# Fitting a nanobody to the cleft of an NlpC/P60 domain

A polar cleft poses a hard chemical problem: its groups already hydrogen-bond to water, and a binder must replace the partners it displaces. Here the target was an NlpC/P60 domain-containing protein from Mycobacteroides, and the site mixed acidic side chains, histidines and serines with a few nonpolar patches. All structures and binding outcomes below were computed, not measured.

Target sequence: MAAVGSVGGGGGGGGPLSGDLQSRLDQFVSQTAGKVEYAWGGGHDPNRPGMSQGVHDYGVADSFGDYKKQGVDCSGFTRWAYSAVTGNDVLGASTSQSQYSSGSSVSAPRSMDLAFPPSAFSGNGGPHHVQLYVGNGMIAEAPESGQTVRVRPVTPGTVFRRFLSEAA

Starting nanobody: EVQLAESGGGLVEPGGSLRLSCAASGRTFGIYAMGWGRQAPGKQRELVATITSGGRTAYVDSVKGRFTISRDNAKNTVYLQMNSLKPEDTAVYYCNAVLGFDSYSREESWGQGTQVTVSS

Here is the predicted structure of the unmutated complex.
């Protein structure tokens, strides 16, 4: 069970993330980066966040064997991070598009904000990818079939959505 | 929506080679996973080669070692180099593009196809 520090009671756009929550995030990232596989459809069990068996897409993901893996897709990873760091399933079994529409817009990122790079908006119907801002200009993500969770610099033009408040 | 245009199909003898090209229109071609599917008469379309946005490739066993998928993101183009062609490779070949990294936000496009005929 992840220990939850003080999660602020203020409205959206609150102050910086607490040191305890940042430490839990750092630990979560170190335990997943390079170790947890991307798996299409992983992380969307209605009742529990975290790794799950991937599902068939009858296309690219099948060609990489995702349906045989235990892992997460992009929005399953962000959901899992929230549950692991805060102790609550804040995002639920949601998609990158619903995560984008549900969070508060912010101009400057803070750890745990969801990050949506410009490339995620290349298709129709809103974003097709989501990342987790982890501080120091970096994101963590479950990127695509054939890879594991990874940490990368924030892409210029990335927009952010906030779900946590530390103010108050 | 991404639009895909295949070229390079034709008639070839067994053991010969062809290179298929697929030109994609769209601002951010580099984030699409790409693939080649084929459909022979009376059969279902099968994806035979795929390449992720990051360049990782996968092939079905029947083409492994003979076909090579590659991409040139600067030209918005994906290729299929087909060597050691067999009559069984005769099909319409379709370019495929997939955008989306969770199971609920996927977009998929297919081209109009290019005929490859391997005649003995």
């Amino acid at each position: 069970m992840a220990a939850v520090g003080s999660v602020g009671g203020g409205g959206g756009g609150g102050g910086p993330l607490s040191g305890d929550l940042q430490s839990r995030l750092d630990q979560f990232v170190s335990q997943t980066a390079g170790k947890v596989e991307y798996a299409w459809g992983g992380g969307h069990d209605p009742n529990r966040p975290g790794m799950s068996q991937g599902v068939h897409d009858y296309g690219v993901a099948d060609s990489f064997g995702d349906y045989k893996k235990q892992g997460v897709d992009c929005s399953g990873f962000t959901r899992w991070a929230y549950s692991a760091v805060t102790g609550n399933d804040v995002l639920g079994a949601s998609t990158s598009q619903s995560q984008y529409s549900s969070g508060s817009s912010v101009s400057a990122p803070r750890s745990m904000d969801l990050a949506f790079p410009p490339s995620a908006f290349s298709g129709n119907g809103g974003p097709h990818h989501v990342q987790l801002y982890v501080g120091n200009g970096m994101i963590a993500e479950a990127p695509e079939s054939g890879q594991t969770v990874r940490v990368r610099p924030v892409t210029p033009g990335t927009v952010f959505r906030r779900f946590l408040s530390e103010a108050a | 929506e991404v639009q895909l245009a295949e070229s390079g199909g034709g008639l070839v003898e067994p053991g010969g080679s062809l290179r298929l090209s697929c030109a994609a229109s769209g601002r951010t071609f580099g984030i699409y996973a790409m693939g080649w599917g084929r459909q022979a008469p009376g059969k279902q379309r099968e994806l035979v080669a795929t390449i992720t946005s990051g360049g990782r490739t996968a092939y079905v066993d029947s083409v492994k070692g003979r076909f090579t998928i590659s991409r040139d993101n600067a030209k918005n183009t994906v290729y299929l180099q087909m060597n050691s062609l067999k009559p069984e490779d005769t099909a319409v070949y379709y370019c495929n593009a997939v955008l989306g990294f969770d199971s609920y936000s996927r977009e998929e496009s297919w081209g109009q196809g290019t005929q490859v005929t391997v005649s003995s």

Numbering runs sequentially along each chain, not by an antibody scheme. Mutations were always in the nanobody, and each step was built on and compared with the incumbent, the best design so far.

## Step 1. Position 107

Histidine went in place of Glu107, a CDR3 residue that lay against the target's Gly123, Asn124 and His128, hydrogen-bonding to the last two. As I read the prediction, this was a large loss for binding, and the starting design stayed. No reliable pose emerged. Histidine probably could not reproduce the carboxylate's hydrogen bonds.

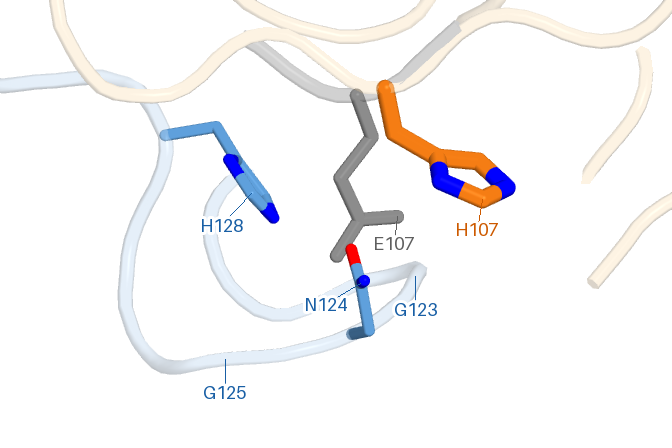
Histidine in place of Glu107 near the target's Asn124 and His128, with the old side chain gray, the new one orange and target residues blue. Each close-up shows one of several predicted models, with close polar atoms joined by dashes; some don't hold up in repeat predictions, and the text doesn't count them.

## Step 2. Position 104

Leucine went in place of CDR3's Tyr104, which rested on the target's His44 and Thr95. Predicted binding dropped, so tyrosine stayed. Leucine touched the same residues, but in CDR2, Thr52 and Ser53 lost contacts with the target's Glu144. The loss may reflect a shifted pose, since local contacts did not explain it.

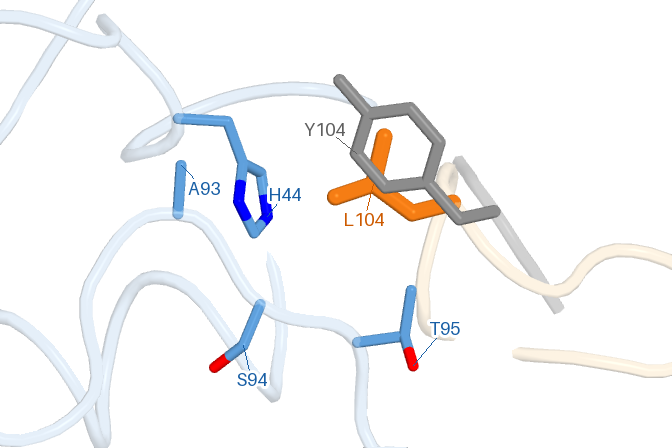
Leucine in place of Tyr104, beside the target's His44 and Thr95.

## Step 3. Position 105

Threonine went in place of CDR3's Ser105, which touched the target's Gln97 and hydrogen-bonded through its backbone to His128. This left the nanobody a stronger predicted binder and the new incumbent. Threonine kept those contacts and added packing and a side-chain hydrogen bond to His128. Its extra methyl plausibly filled space while orienting the hydroxyl.

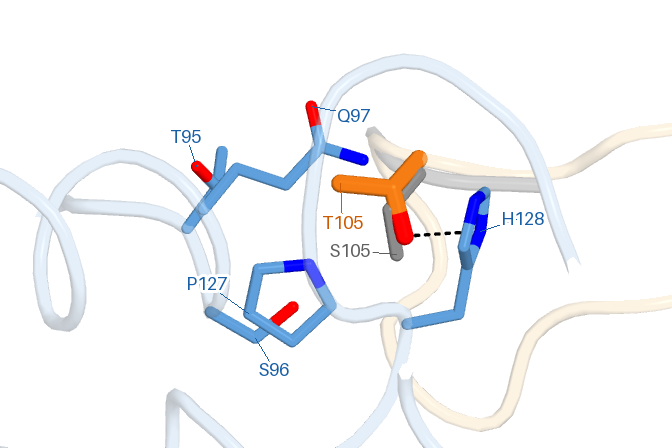
Threonine in place of Ser105, with the target's Gln97 and His128.

## Step 4. Positions 56 and 101

Lysine went in place of CDR2's Arg56, which lay on the target's Phe64, Gly146 and Gln147, and isoleucine in place of CDR3's Phe101. That ring met the target's Cys74, His129 and Glu144, while its backbone bonded to Tyr38, Cys74 and His128.

Computed affinity turned out far lower, and both mutations were discarded. Lysine kept arginine's neighbors, but isoleucine lost the Glu144 contact and the backbone bond to Cys74. Branching close to the backbone may have fitted poorly, though neither mutation was tested alone.

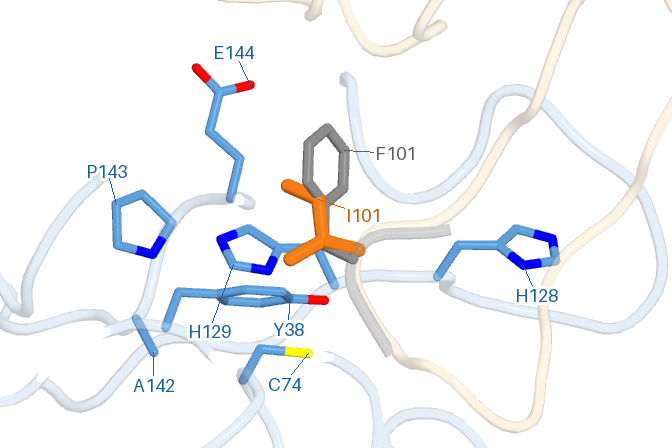
Isoleucine in place of Phe101, among the target's Tyr38, Cys74, His129 and Glu144.

## Step 5. Positions 52 and 103

Alanine went in place of CDR2's Thr52, which touched the target's Phe64 and Glu144, and histidine in place of CDR3's Ser103, which touched Trp40 and hydrogen-bonded to Gly41 and Asp73. The variant was predicted to bind worse and was dropped. Alanine no longer reached Glu144, while histidine left Trp40 and lost serine's side-chain hydrogen bonds. Either loss could have been responsible.

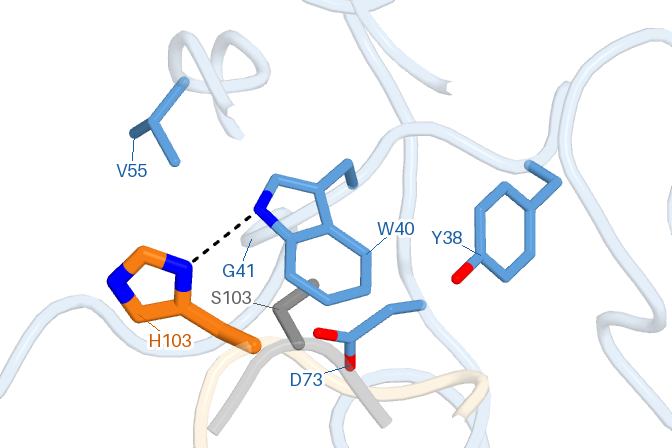
Histidine in place of Ser103, near the target's Trp40, Gly41 and Asp73.

## Step 6. Positions 103 and 104

Phenylalanine went in place of Ser103, beside the target's Trp40, Gly41 and Asp73, and asparagine in place of Tyr104, on His44 and Thr95. The expected effect was that binding became neither stronger nor weaker, so the incumbent held. Phenylalanine spread across the target's Trp40, Gly41 and Val55, whereas asparagine only grazed Trp40 and Thr95. Packing gained at one position may have offset packing lost at the other.

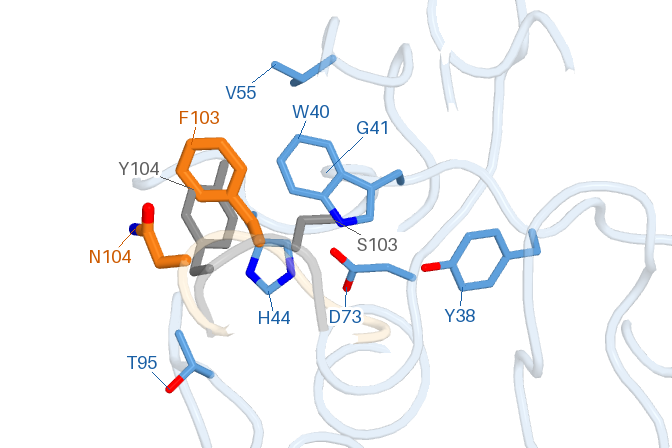
Phenylalanine in place of Ser103 and asparagine in place of Tyr104, with the target's Trp40, His44, Val55 and Thr95.

## Step 7. Position 53

Lysine went in place of CDR2's Ser53, whose backbone and hydroxyl both hydrogen-bonded to the target's Glu144. To my eye, the prediction was a heavy loss for binding, and serine stayed. Lysine merely leaned on Glu144, forming neither hydrogen bonds nor a salt bridge. Opposite charges need suitable geometry, and a short hydroxyl apparently suited this carboxylate much better.

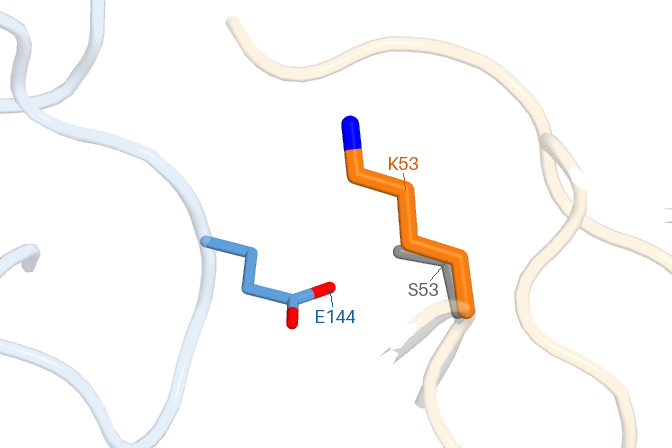
Lysine in place of Ser53, next to the target's Glu144.

## Step 8. Positions 27 and 57

Leucine went in place of CDR1's Arg27, which lay along the target's Ser122 and Gly123 and hydrogen-bonded to the Ser122 backbone. Alanine went in place of CDR2's Thr57, which just brushed the target's Phe64. Modelled binding fell sharply, and neither mutation was kept. No dependable pose remained to inspect. Leucine's side chain cannot donate a hydrogen bond, but Thr57 may also have supported CDR2's shape.

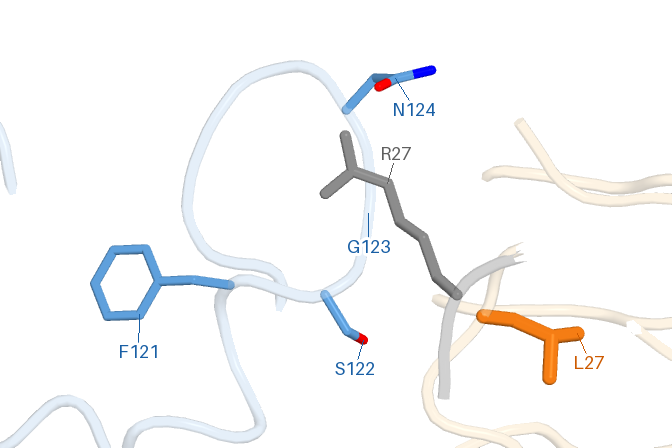
Leucine in place of Arg27, near the target's Ser122 and Gly123.

## Step 9. Positions 27 and 58

Lysine went in place of Arg27, on the target's Ser122 and Gly123, and glycine in place of CDR2's Ala58, on Ser63 and Phe64. The pair left a weaker predicted binder and was set aside. Neither new residue held a steady contact, and the nanobody's Phe101 lost its backbone bond to the target's Cys74. Positive charge alone did not preserve arginine's contacts, and glycine had no side chain to pack; either might have mattered.

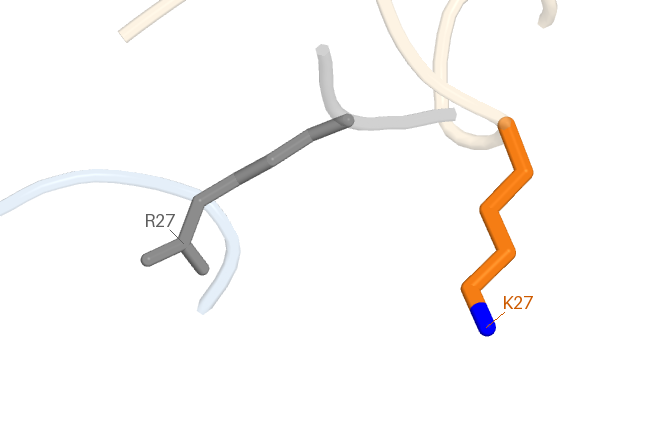
Lysine in place of Arg27, with the old binder overlaid on the new pose and no target residue near enough to draw.

## Step 10. Positions 27 and 99

Aspartate went in place of Arg27, on the target's Ser122 and Gly123, and glutamate in place of CDR3's Leu99, on Ser122 and His128. Predicted affinity came out far lower, leaving the incumbent unchanged. Aspartate scarcely reached the target. Glutamate hydrogen-bonded to Ser122 but gave up leucine's packing, and Phe101 again lost its backbone bond to the target's Cys74. Stripping water from a carboxylate may have cost more than the new bond repaid.

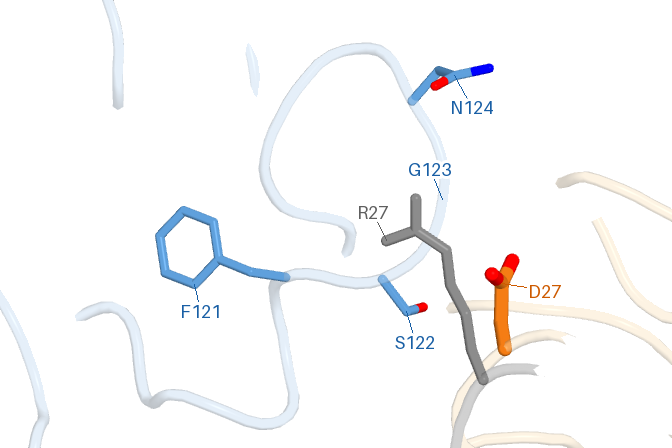
Aspartate in place of Arg27, near the target's Ser122 and Gly123.

## Step 11. Positions 103 and 106

Arginine went in place of Ser103, beside the target's Trp40, Gly41 and Asp73, and lysine in place of CDR3's Arg106, which by then touched only Trp40. This variant was a keeper, predicted to bind better, and became the incumbent.

Arg103 covered the target's Trp40, Gly41 and Val55 and retained the backbone bond to Asp73. Lys106 stayed on Trp40 and reached Asp57, forming a salt bridge and a hydrogen bond to its backbone. Broader packing and charge pairing could both have helped, but their shares were not separated.

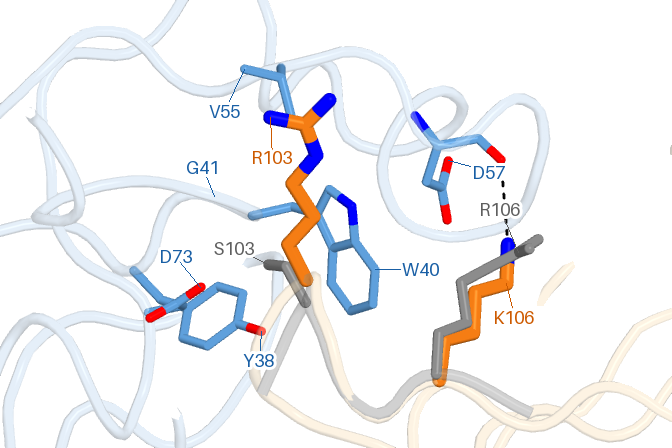
Arginine in place of Ser103 and lysine in place of Arg106, with the target's Trp40, Val55, Asp57 and Asp73.

## Step 12. Position 50

Alanine went in place of CDR2's Thr50, which touched the target's Val60 and hydrogen-bonded to Ser63. The computed effect was that binding got weaker, so threonine remained. Alanine still met Val60 but could not bond to Ser63, and the nanobody's Arg56 lost its hydrogen bond to the target's Gly146. The hydroxyl probably helped seat CDR2.

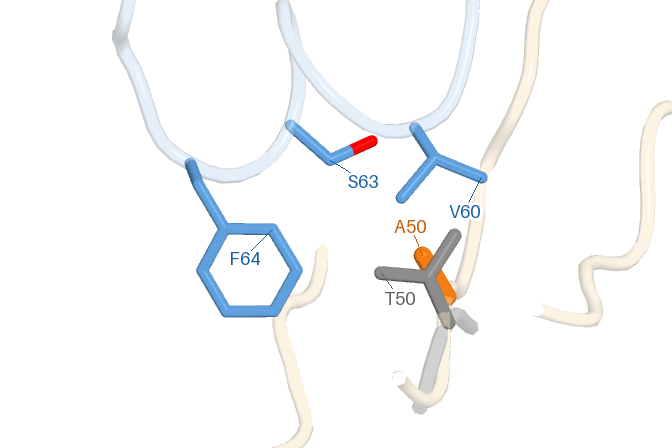
Alanine in place of Thr50, beside the target's Val60 and Ser63.

## Step 13. Positions 32 and 33

In CDR1, glutamine went in place of Tyr32, which skimmed the target's Ser122, and tryptophan in place of Ala33, which sat against Val60. I read the prediction as a severe loss for binding, and both were rejected. The complex had no trustworthy pose. An indole may have overfilled the space beside Val60, although losing tyrosine could also have unsettled the loop.

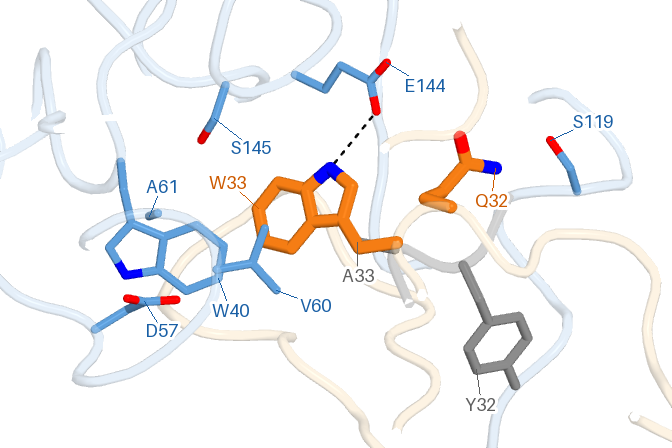
Glutamine in place of Tyr32 and tryptophan in place of Ala33, with the target's Trp40, Val60 and Ser119.

## Step 14. Positions 58 and 101

Threonine went in place of Ala58, on the target's Ser63 and Phe64, and arginine in place of Phe101, against Cys74, His129 and Glu144. Predicted binding rose, and this design became the incumbent.

Thr58 kept alanine's packing and added a hydrogen bond to the target's Ser63. Arg101 preserved phenylalanine's packing and backbone bonds, adding a salt bridge to Glu144 and a hydrogen bond to the Pro143 backbone. Each seemed to satisfy polar groups that a nonpolar predecessor could not, though the credit belonged to the pair.

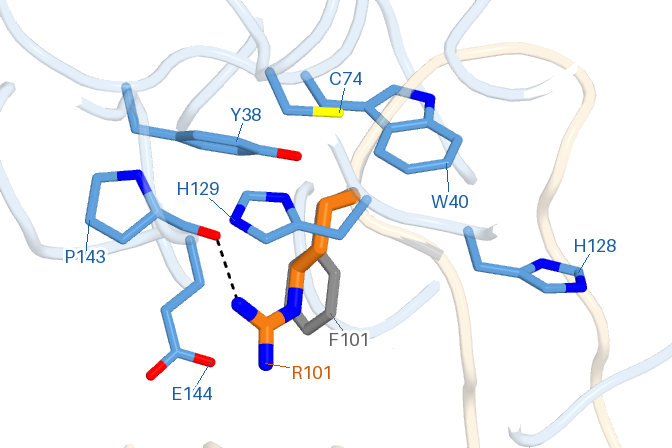
Arginine in place of Phe101, with the target's Cys74, His129, Pro143 and Glu144.

## Step 15. Position 31

Histidine went in place of CDR1's Ile31, which touched the target's Ser119. This left the nanobody about an equally good predicted binder, so isoleucine was retained. Histidine made the same contact, suggesting some tolerance in side-chain chemistry here.

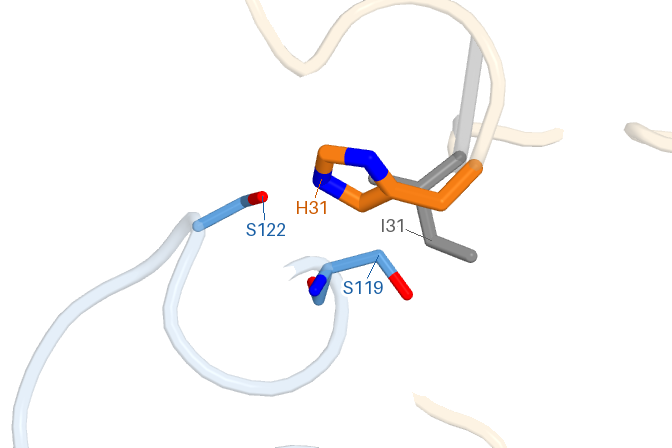
Histidine in place of Ile31, near the target's Ser119 and Ser122.

## The resulting design

The best design came from step 14 and carried Thr58, Arg101, Arg103, Thr105 and Lys106. It had a confidently modelled interface and was predicted to bind far better than the start.

Final nanobody: EVQLAESGGGLVEPGGSLRLSCAASGRTFGIYAMGWGRQAPGKQRELVATITSGGRTTYVDSVKGRFTISRDNAKNTVYLQMNSLKPEDTAVYYCNAVLGRDRYTKEESWGQGTQVTVSS

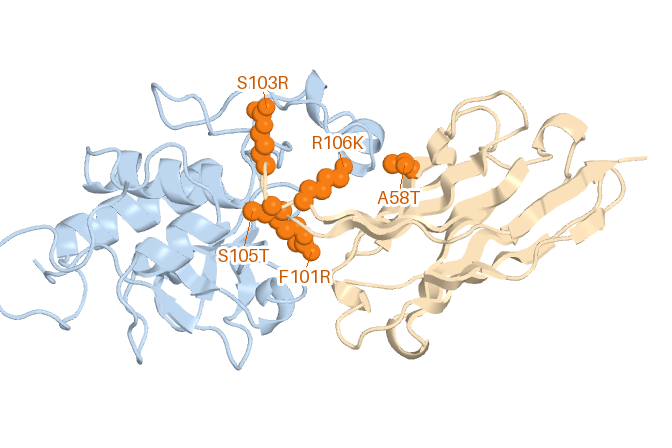
The whole final complex, with the target pale blue, the binder pale orange and side chains that differ from the start as orange spheres.

## What this target wants

The predictions favored a CDR3 held by backbone hydrogen bonds to the target's Tyr38, Asp73, Cys74 and His128. The best design paired Arg101 with the target's Glu144 and Lys106 with Asp57, and laid a long side chain at 103 across Gly41 and Val55, although these mutations were only tested in pairs. Its Asp102, never varied, bonded to the target's Ser75 and Ser96. Single mutations supported threonine at 105 and glutamate at 107, both beside the target's His128, and tyrosine over leucine at 104.

In CDR2, the predictions favored small hydroxyl side chains: Ser53 for the target's Glu144, and Thr50, probably with Thr58, for Ser63. They argued against lysine at 53, alanine at 50 and histidine at 107. Paired mutations gave less certain warnings against replacing Arg27, trimming 52 or 58, and placing bulk at 33, an acid at 99 or isoleucine at 101. Added charge appeared useful where it could reach a partner without sacrificing the packing and backbone bonds already there.